# A nanobody on a helical face of a bacterial regulatory protein

The target is a regulatory protein from bacteria, and the sequence shown may be one domain of it. The binder is a nanobody of 121 residues. Both chains are numbered sequentially from the first residue shown, so the nanobody numbers do not follow an antibody scheme.

Target sequence: MSTEGGDKLRSLVVEDEWAARNYLVELLDGSNLAQVTGAVASADEARELLLGDGRHAFDVVFLDVRLSGGRNEGLDIARALSALPQTPMLVLATAFNAHALEAYDLGVADYLLKPFTEQRVEQCLHRLRARRPKLEPSGPLRIAARRQKSLVFFDRDEVWAFEAAERLTRVHTAQGVFDVDLSLSAIEASFGRALARVHRNWLVNVAHIKEFERDSETRVWVGEGLMADGRGIHVPVARERAQQLRDMLLASAAGVRRRT

Starting nanobody: EVQLVESGGGLVQPGGSLRLSCAASGSIDDKTPMAWYRQAPGKGRELVAGILRDFPPDYADSVKGRFTISRDNAKNTLYLQMNSLRPEDTAVYYCAFGRRRGYGDDSLDYWGQGTLVTVSS

Predicted starting complex, target first:
Amino acid sequence: MSTEGGDKLRSLVVEDEWAARNYLVELLDGSNLAQVTGAVASADEARELLLGDGRHAFDVVFLDVRLSGGRNEGLDIARALSALPQTPMLVLATAFNAHALEAYDLGVADYLLKPFTEQRVEQCLHRLRARRPKLEPSGPLRIAARRQKSLVFFDRDEVWAFEAAERLTRVHTAQGVFDVDLSLSAIEASFGRALARVHRNWLVNVAHIKEFERDSETRVWVGEGLMADGRGIHVPVARERAQQLRDMLLASAAGVRRRT
Amino acid sequence: EVQLVESGGGLVQPGGSLRLSCAASGSIDDKTPMAWYRQAPGKGRELVAGILRDFPPDYADSVKGRFTISRDNAKNTLYLQMNSLRPEDTAVYYCAFGRRRGYGDDSLDYWGQGTLVTVSS
Repeated sequence: MSTEGGDKLRSLVVEDEWAARNYLVELLDGSNLAQVTGAVASADEARELLLGDGRHAFDVVFLDVRLSGGRNEGLDIARALSALPQTPMLVLATAFNAHALEAYDLGVADYLLKPFTEQRVEQCLHRLRARRPKLEPSGPLRIAARRQKSLVFFDRDEVWAFEAAERLTRVHTAQGVFDVDLSLSAIEASFGRALARVHRNWLVNVAHIKEFERDSETRVWVGEGLMADGRGIHVPVARERAQQLRDMLLASAAGVRRRT
Repeated sequence: EVQLVESGGGLVQPGGSLRLSCAASGSIDDKTPMAWYRQAPGKGRELVAGILRDFPPDYADSVKGRFTISRDNAKNTLYLQMNSLRPEDTAVYYCAFGRRRGYGDDSLDYWGQGTLVTVSS
């Protein structure tokens, strides 16, 4: 008997061949490491589940690269997912080795060649569970900061950035700047990919980056609106991190294409 | 061992309807894959419709919108409602239940004997 689903990876299977889809569902459910909570046959159904708010119901998606009679629609969905924040882990399934480099570039959690075995799927699931803390909201849901003699509490989405300054860590919010007892390294370890280390002294909430400027030096505007009429702060970006940050921001956004 | 008994086949005119039933003699839970396959003369066996748990049913493109698969777990029975029948739907229809034992090998463990559906004017 499985637990109530707290420990198991909530899994979506996207596979157009009914028999293959059932086989993967059986392997995942039988593993005690995953629980299949969705199984769909078409790219359209997968897009409806994954490109909107429904994607938060899944920890991992097992996605066939070729859907709809051999087209690479699964890979198109993978590219679209890579441009979104807070996505499930992605496992690509394919009959061909030709997509391995692109899978790596998309940041997939694993790449399964068909026909897969029970053992390979189990290996995959163990690997996924080792990565789960980065994608699971298991870390602190709130930030406690000091306001003179009292504590104030912020939800994650209220935080703009953390700064190491003058032997202290400070949290920057729309409500002001407050002291935090954790180091930047401890905060980074607890909050995973939601925060980007853009400078040795700065962690930035990626969801609050509103502008990226590259002039004689690189900086980001972080806040609740655009620099011209919003509330926010400029945060410096280290030279060695600027290109990687730009690439990350563009990969997670629509409206500006990356070259194919 | 599970025994499957199909019923509801027969001769019908184009545009007509039939409802196939497949009764299972053993205990079948909702985790068991269940499907209807068909085989026309000189052709390979093909999936018509499949169901697993409460996931969306799968249908062959040629039958989408015309056929509906359903099951009654209390009666251990799988159904196929076939509407707007066409001559190309003429085939022996098989129900199949059970677990796969490997990728790409057998699809399902248990198969019925089949029931003939003939669509002819």

The site is mostly helical. Target residues Trp18 to Tyr23, with Val25, Glu26, Asp29 and Gly30, form its center. A strand edge from Val36 to Val40 lies to one side, and Lys114 and Pro115 lie in a loop. The surface mixes exposed nonpolar groups, above all Trp18, with charges of both signs: Glu17, Glu26 and Asp29 are acidic, Arg21 is basic.

The starting nanobody met this surface with all three CDRs. In CDR1, Pro33 and Ala35 lay against Trp18. In CDR2, Arg53 formed a salt bridge with target Asp29 and hydrogen-bonded to the backbone of Val36, Phe55 covered the strand edge, and Asp58 paired with Arg21. In CDR3, Arg99 rested on Glu26 and Tyr103 sat among Ala20, Tyr23 and Pro115. The structures and the outcomes below are all computed, reflecting predicted interface quality with no experiment behind them.

Each design altered the best design so far, and its swaps were kept only if it was predicted to do better.

## 1. Y103F

This swap was in CDR3. Tyr103 of the binder nestled against target residues Ala20, Tyr23 and Pro115, and phenylalanine keeps the ring but drops the hydroxyl.

Carrying Y103F, the complex was predicted to be less stable than the starting one, so Tyr103 was kept. In the model, Phe103 still met Ala20 and Pro115 and gained Phe116, but lost Tyr23. That lost contact may be part of the reason, though the contacts give no full explanation.

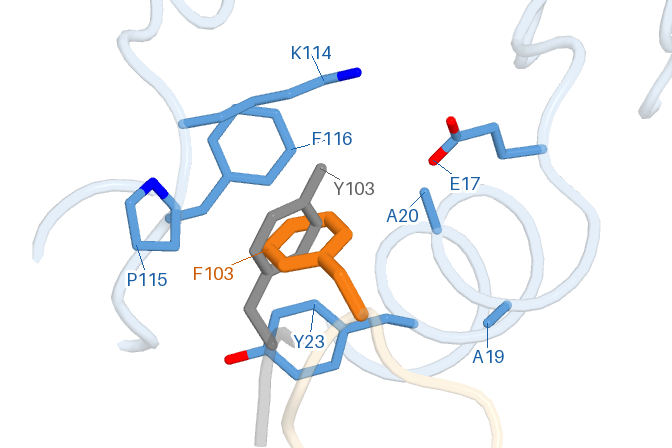
Close-up of Y103F with target residues Glu17, Ala19, Ala20, Tyr23, Lys114, Pro115 and Phe116; the old side chain is gray, the new one orange and the target blue. Throughout, dashed lines are the polar contacts of just the one model drawn; the discussion ignores those that don't recur across predictions.

## 2. P33I/G102V

Pro33, in CDR1, leaned on Trp18 and Asn22 of the target. Gly102, in CDR3, only grazed Tyr23. Both swaps brought in a larger nonpolar side chain.

With P33I/G102V in place, predicted binding to the target was enhanced, and both swaps were carried forward. Ile33 kept the contacts with Trp18 and Asn22, and Val102 still only grazed Tyr23. Nearby, Arg100 now reached Asn22 and Tyr103 reached Phe116. Added nonpolar surface beside Trp18 probably suited the site, but the two swaps were not separated, so neither can take the credit.

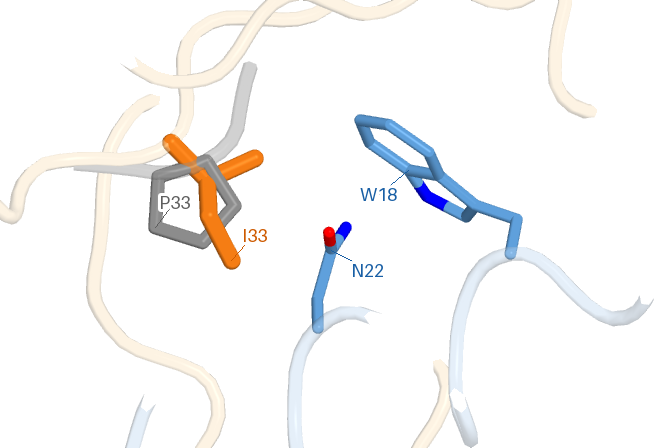
Close-up of P33I with target residues Trp18 and Asn22.

## 3. R53G/R100E

Arg53, in CDR2, held a salt bridge with target Asp29 and a hydrogen bond to the backbone of Val36. Arg100, in CDR3, lay across Ala19, Asn22 and Tyr23. One swap removed a side chain, and the other reversed a charge.

Swapped into the best design so far, R53G/R100E was predicted to impair binding severely, and neither swap was kept. The model no longer placed the binder with confidence, so there are no new contacts to read. Glycine has no side chain to pair with Asp29, which is a likely part of the loss, though the share due to Glu100 is unknown.

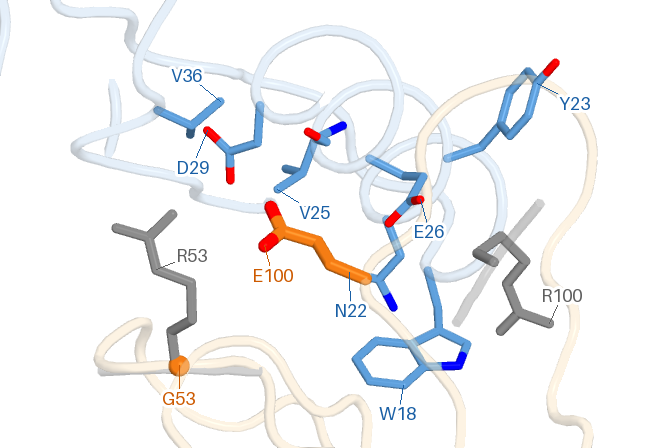
Close-up of R100E and R53G, laid onto the earlier design's pose, with target residues Trp18, Asn22, Tyr23, Val25, Glu26, Asp29 and Val36.

## 4. I33Q/R53G/R100I/V102G

This design changed Ile33, beside Trp18 and Asn22; Arg53, paired with Asp29; Arg100, against Ala19, Asn22 and Tyr23; and Val102, which skimmed Tyr23. The last swap restored the original glycine.

From what the model says, I33Q/R53G/R100I/V102G likely diminished binding by a wide margin. The best design so far was left unchanged. Again the binder had no reliable placement. The loss of Arg53's charge opposite Asp29 is a plausible contributor, but four simultaneous swaps cannot be untangled.

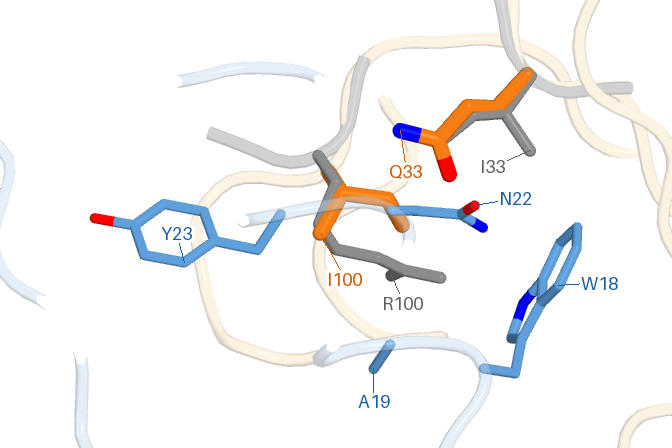
Close-up of R100I and I33Q, laid onto the earlier design's pose, with target residues Trp18, Ala19, Asn22 and Tyr23.

## 5. L52R/F55N

Both positions are in CDR2. Leu52 touched Asn22 and Val25 of the target, and Phe55 covered Val36, Gly38 and Ala39 on the strand edge. The replacements were a charged arginine and a small, polar asparagine.

L52R/F55N probably impaired binding, and the predicted drop was large, so Leu52 and Phe55 stayed. No trustworthy pose emerged. Both swaps put polar groups where nonpolar side chains had met a largely nonpolar patch, which may explain the fall, although the pair does not show which mattered more.

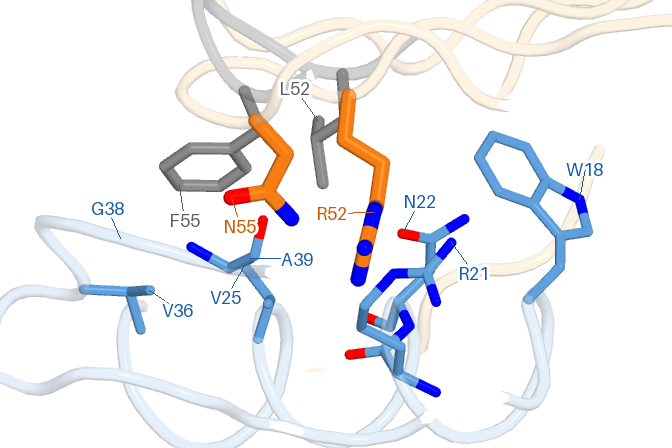
Close-up of L52R and F55N, laid onto the earlier design's pose, with target residues Trp18, Arg21, Asn22, Val25, Val36, Gly38 and Ala39.

## 6. R99Y/R100Q/Y103A/D105E

All four swaps were in CDR3. Arg99 formed a salt bridge with target Glu26. Arg100 lay on Ala19, Asn22 and Tyr23. Tyr103 filled a pocket lined by Ala20, Tyr23, Lys114, Pro115 and Phe116, and Asp105 just reached Ala19.

Carrying R99Y/R100Q/Y103A/D105E, the complex was predicted to be far less stable than the best design so far, and none of the four was adopted. The model could not settle on a pose. Tyrosine at 99 cannot replace a positive charge facing Glu26, and this may have contributed, but the individual effects remain hidden.

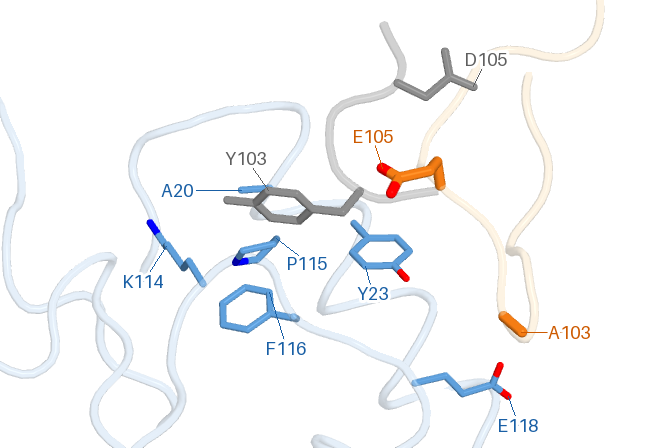
Close-up of Y103A and D105E, laid onto the earlier design's pose, with target residues Ala20, Tyr23, Lys114, Pro115, Phe116 and Glu118.

## 7. R100M

Here position 100 was changed alone. Arg100 rested on Ala19, Asn22 and Tyr23 of the target with no salt bridge of its own. Methionine is also long and flexible, but uncharged.

Predicted binding was enhanced by R100M, and Met100 joined the best design so far. It touched the same three target residues. Around it, Phe55 gained Thr37, Pro56 gained Val40, and Tyr103 gained a hydrogen bond to Glu17 while losing Pro115 and Phe116; Leu52 lost Val25. Since the swap stood alone, the gain belongs to it, perhaps because an uncharged side chain is easier to bury there than arginine.

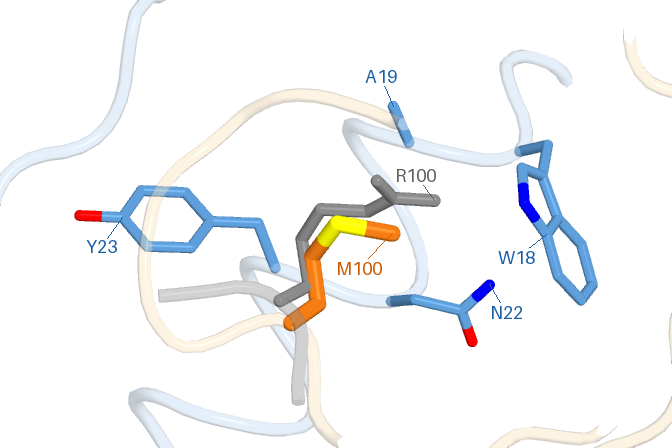
Close-up of R100M with target residues Trp18, Ala19, Asn22 and Tyr23.

## 8. K31R/I51V/D58H/G104L

Lys31, in CDR1, had no steady contact with the target. In CDR2, Ile51 grazed Trp18, while Asp58 lay on Trp18 and formed a salt bridge with Arg21. Gly104, in CDR3, brushed Ala19.

Swapped into the best design so far, K31R/I51V/D58H/G104L was predicted to boost binding, and all four swaps were carried forward. Arg31 now formed a salt bridge with Glu26 and lay against Asp29. His58 kept Trp18 and exchanged the salt bridge with Arg21 for packing and a hydrogen bond. Val51 and Leu104 made only slight contact, as before. Elsewhere, Met100 reached Trp18 and Tyr103 regained Pro115, while Arg101 lost a salt bridge with Glu26. The new positive charge facing acidic Glu26 is a reasonable partial explanation, but no swap was tested alone.

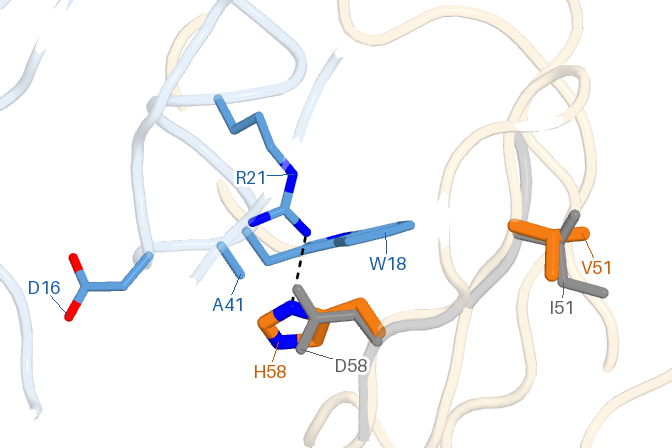
Close-up of D58H and I51V with target residues Asp16, Trp18, Arg21 and Ala41.

## 9. G50F/L52V/H58K/D105R

Gly50, in CDR2, passed close to Trp18, and Leu52 lightly touched Asn22 and Val25. His58 met Trp18 and Arg21, with a hydrogen bond to the latter. Asp105, in CDR3, skimmed Trp18 and Ala19.

From what the model says, G50F/L52V/H58K/D105R likely diminished binding greatly, so the best design so far kept its residues. No dependable pose was found. Lys58 would bring a positive charge toward target Arg21, a likely source of repulsion, but any of the other three swaps could also have done harm.

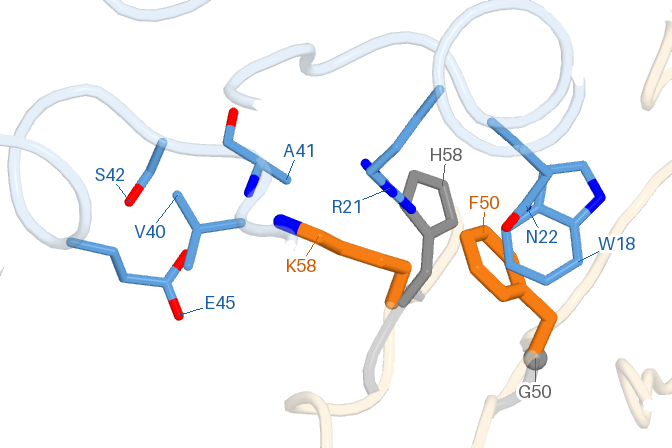
Close-up of H58K and G50F, laid onto the earlier design's pose, with target residues Trp18, Arg21, Asn22, Val40, Ala41, Ser42 and Glu45.

## 10. G50T/R53V/M100H/D105I

Gly50 sat near Trp18, and Arg53 held Asp29 and the backbone of Val36. Met100 covered Trp18, Ala19, Asn22 and Tyr23, and Asp105 grazed Trp18 and Ala19.

G50T/R53V/M100H/D105I probably impaired binding, with a large predicted loss, and was not carried forward. Confidence in the placement was lost once more. Valine cannot form the salt bridge that Arg53 made with Asp29, which may account for some of the damage; the rest cannot be assigned.

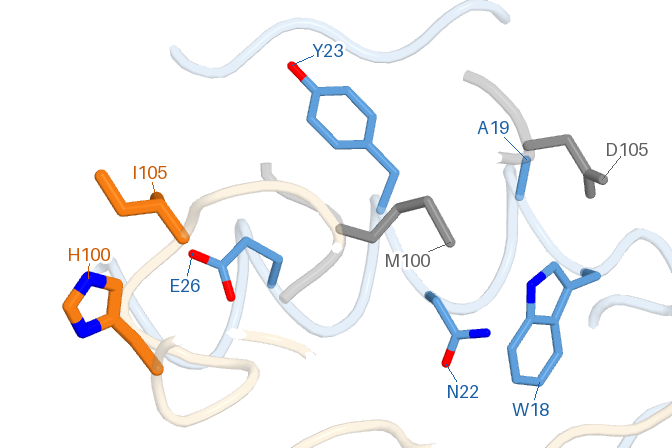
Close-up of M100H and D105I, laid onto the earlier design's pose, with target residues Trp18, Ala19, Asn22, Tyr23 and Glu26.

## 11. G50L/R53T/P56E/R101W

Three swaps were in CDR2: Gly50 near Trp18, Arg53 on Asp29 and Val36, and Pro56 against Val40 and Glu45. The fourth, in CDR3, replaced Arg101, which lightly touched Tyr23 and Glu26.

Carrying G50L/R53T/P56E/R101W, the complex was predicted to be much less stable than the best design so far, which remained in place. The model moved the binder to another part of the target. There Leu50 met Ala100 and Leu101, the backbone of Thr53 hydrogen-bonded to Tyr111, Glu56 skirted residues 97 to 100, and Trp101 lay on Arg131. Losing the charge pair between Arg53 and Asp29 may have loosened the hold on the original site, but the swaps came as a group.

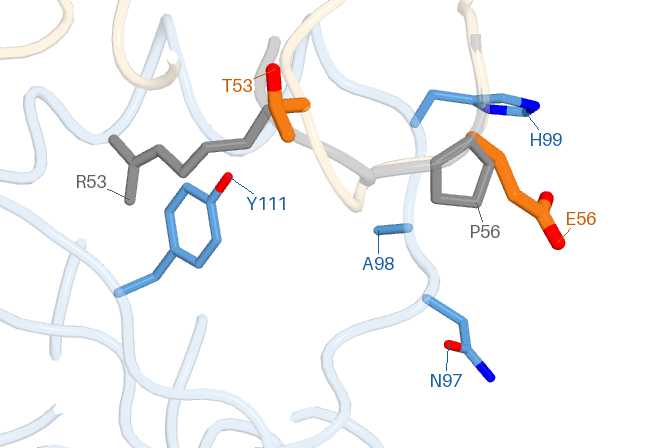
Close-up of P56E and R53T, with the old binder laid onto the new pose, and target residues Asn97, Ala98, His99 and Tyr111.

## 12. V51E/P56F/H58N/Y103F

Val51 grazed Trp18, Pro56 lay on Val40 and Glu45, and His58 engaged Trp18 and Arg21. Tyr103 now hydrogen-bonded to Glu17 and lay among Ala19, Ala20, Tyr23 and Pro115.

With V51E/P56F/H58N/Y103F, predicted binding was strongly diminished, and the four swaps were dropped. The pose shifted, yet many contacts survived. Glu51 still grazed Trp18, Phe56 kept Val40 but lost Glu45, Asn58 kept Trp18 and the hydrogen bond to Arg21, and Phe103 kept its packing but not the hydrogen bond to Glu17. These modest losses do not fully explain so large a drop.

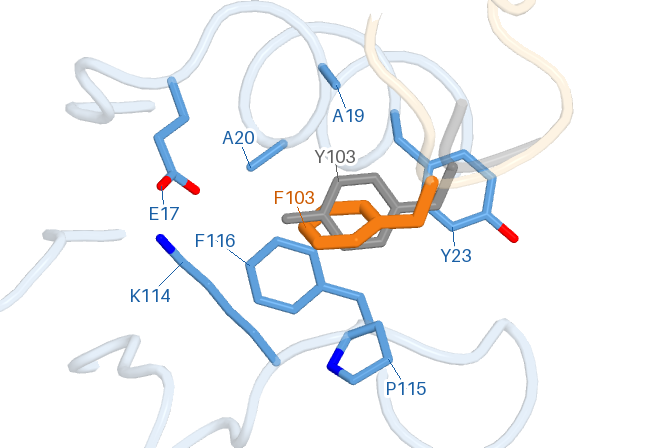
Close-up of Y103F with target residues Glu17, Ala19, Ala20, Tyr23, Lys114, Pro115 and Phe116.

## 13. Y103V

Position 103 was changed alone again, this time to valine, which is smaller and has neither ring nor hydroxyl. Tyr103 had its hydrogen bond to Glu17 and its packing against Ala19, Ala20, Tyr23 and Pro115.

Swapped into the best design so far, Y103V was not predicted to alter binding noticeably, and Tyr103 was retained. Val103 kept Ala19, Ala20 and Tyr23 but lost Pro115 and the hydrogen bond. The remaining nonpolar contact may have offset those losses.

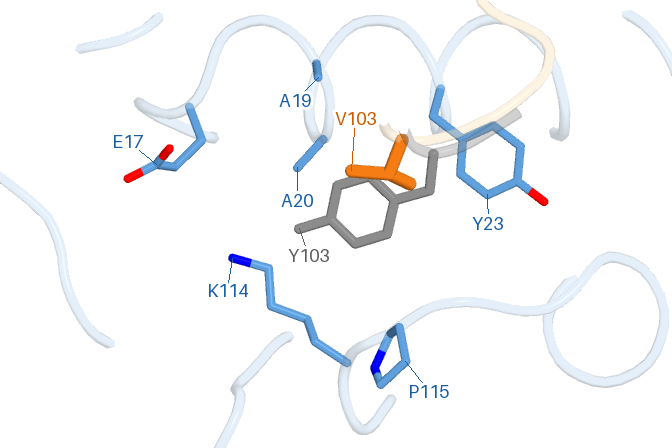
Close-up of Y103V with target residues Glu17, Ala19, Ala20, Tyr23, Lys114 and Pro115.

## 14. L52I/R53L

Two neighbors in CDR2 changed together. Leu52 made light contact with Asn22 and Val25, and Arg53 still bridged to Asp29 and hydrogen-bonded to the backbone of Val36.

From what the model says, L52I/R53L likely diminished binding by a large amount, and neither swap was kept. The predicted placement was again unreliable. Leucine offers Asp29 no charge, which is the likelier cause given how mild L52I is, but the pair does not prove it.

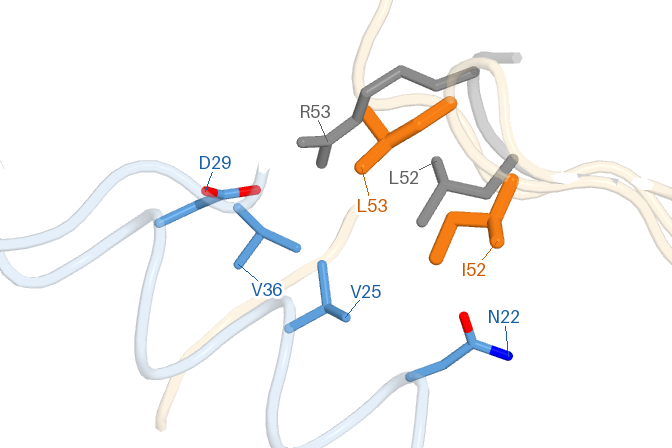
Close-up of R53L and L52I, laid onto the earlier design's pose, with target residues Asn22, Val25, Asp29 and Val36.

## The final design

The overall best was the design that added K31R/I51V/D58H/G104L. With the earlier P33I/G102V and R100M, it differed from the start at seven positions and was predicted to bind far better.

Final nanobody: EVQLVESGGGLVQPGGSLRLSCAASGSIDDRTIMAWYRQAPGKGRELVAGVLRDFPPHYADSVKGRFTISRDNAKNTLYLQMNSLRPEDTAVYYCAFGRMRVYLDDSLDYWGQGTLVTVSS

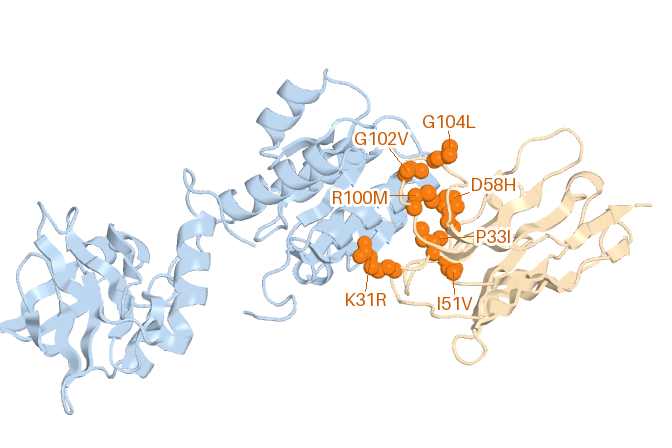
The whole final complex, with the target in pale blue, the binder in pale orange and the side chains that differ from the start as orange spheres.

## What this target wants from a binder

The predictions favor positive charge facing the acidic residues. Arg53 is the most consistent case: glycine, valine, threonine and leucine each appeared there only in designs predicted to be far worse, though always with other swaps. Arg99 and Arg31 both pair with Glu26, and Arg31 arrived in a favorable group.

Around Trp18, they favor nonpolar surface. Ile33, Ala35 and Leu47 all rest on it, and Met100 spans Trp18 to Tyr23; the move from arginine to methionine at 100 is the clearest single gain. Phe55 suits the strand edge, where asparagine appeared only in a poor pair. Position 103 needs packing against Ala19, Ala20 and Tyr23 more clearly than it needs a hydroxyl: valine matched tyrosine, while phenylalanine alone did worse in the starting design.

Next to Arg21, histidine at 58 came with a gain, while lysine and asparagine came with losses. The predictions also favor leaving Gly50, Leu52, Pro56 and Asp105 alone, since every replacement tried there belonged to a much weaker design. That advice is tentative, because none of those swaps was tested by itself.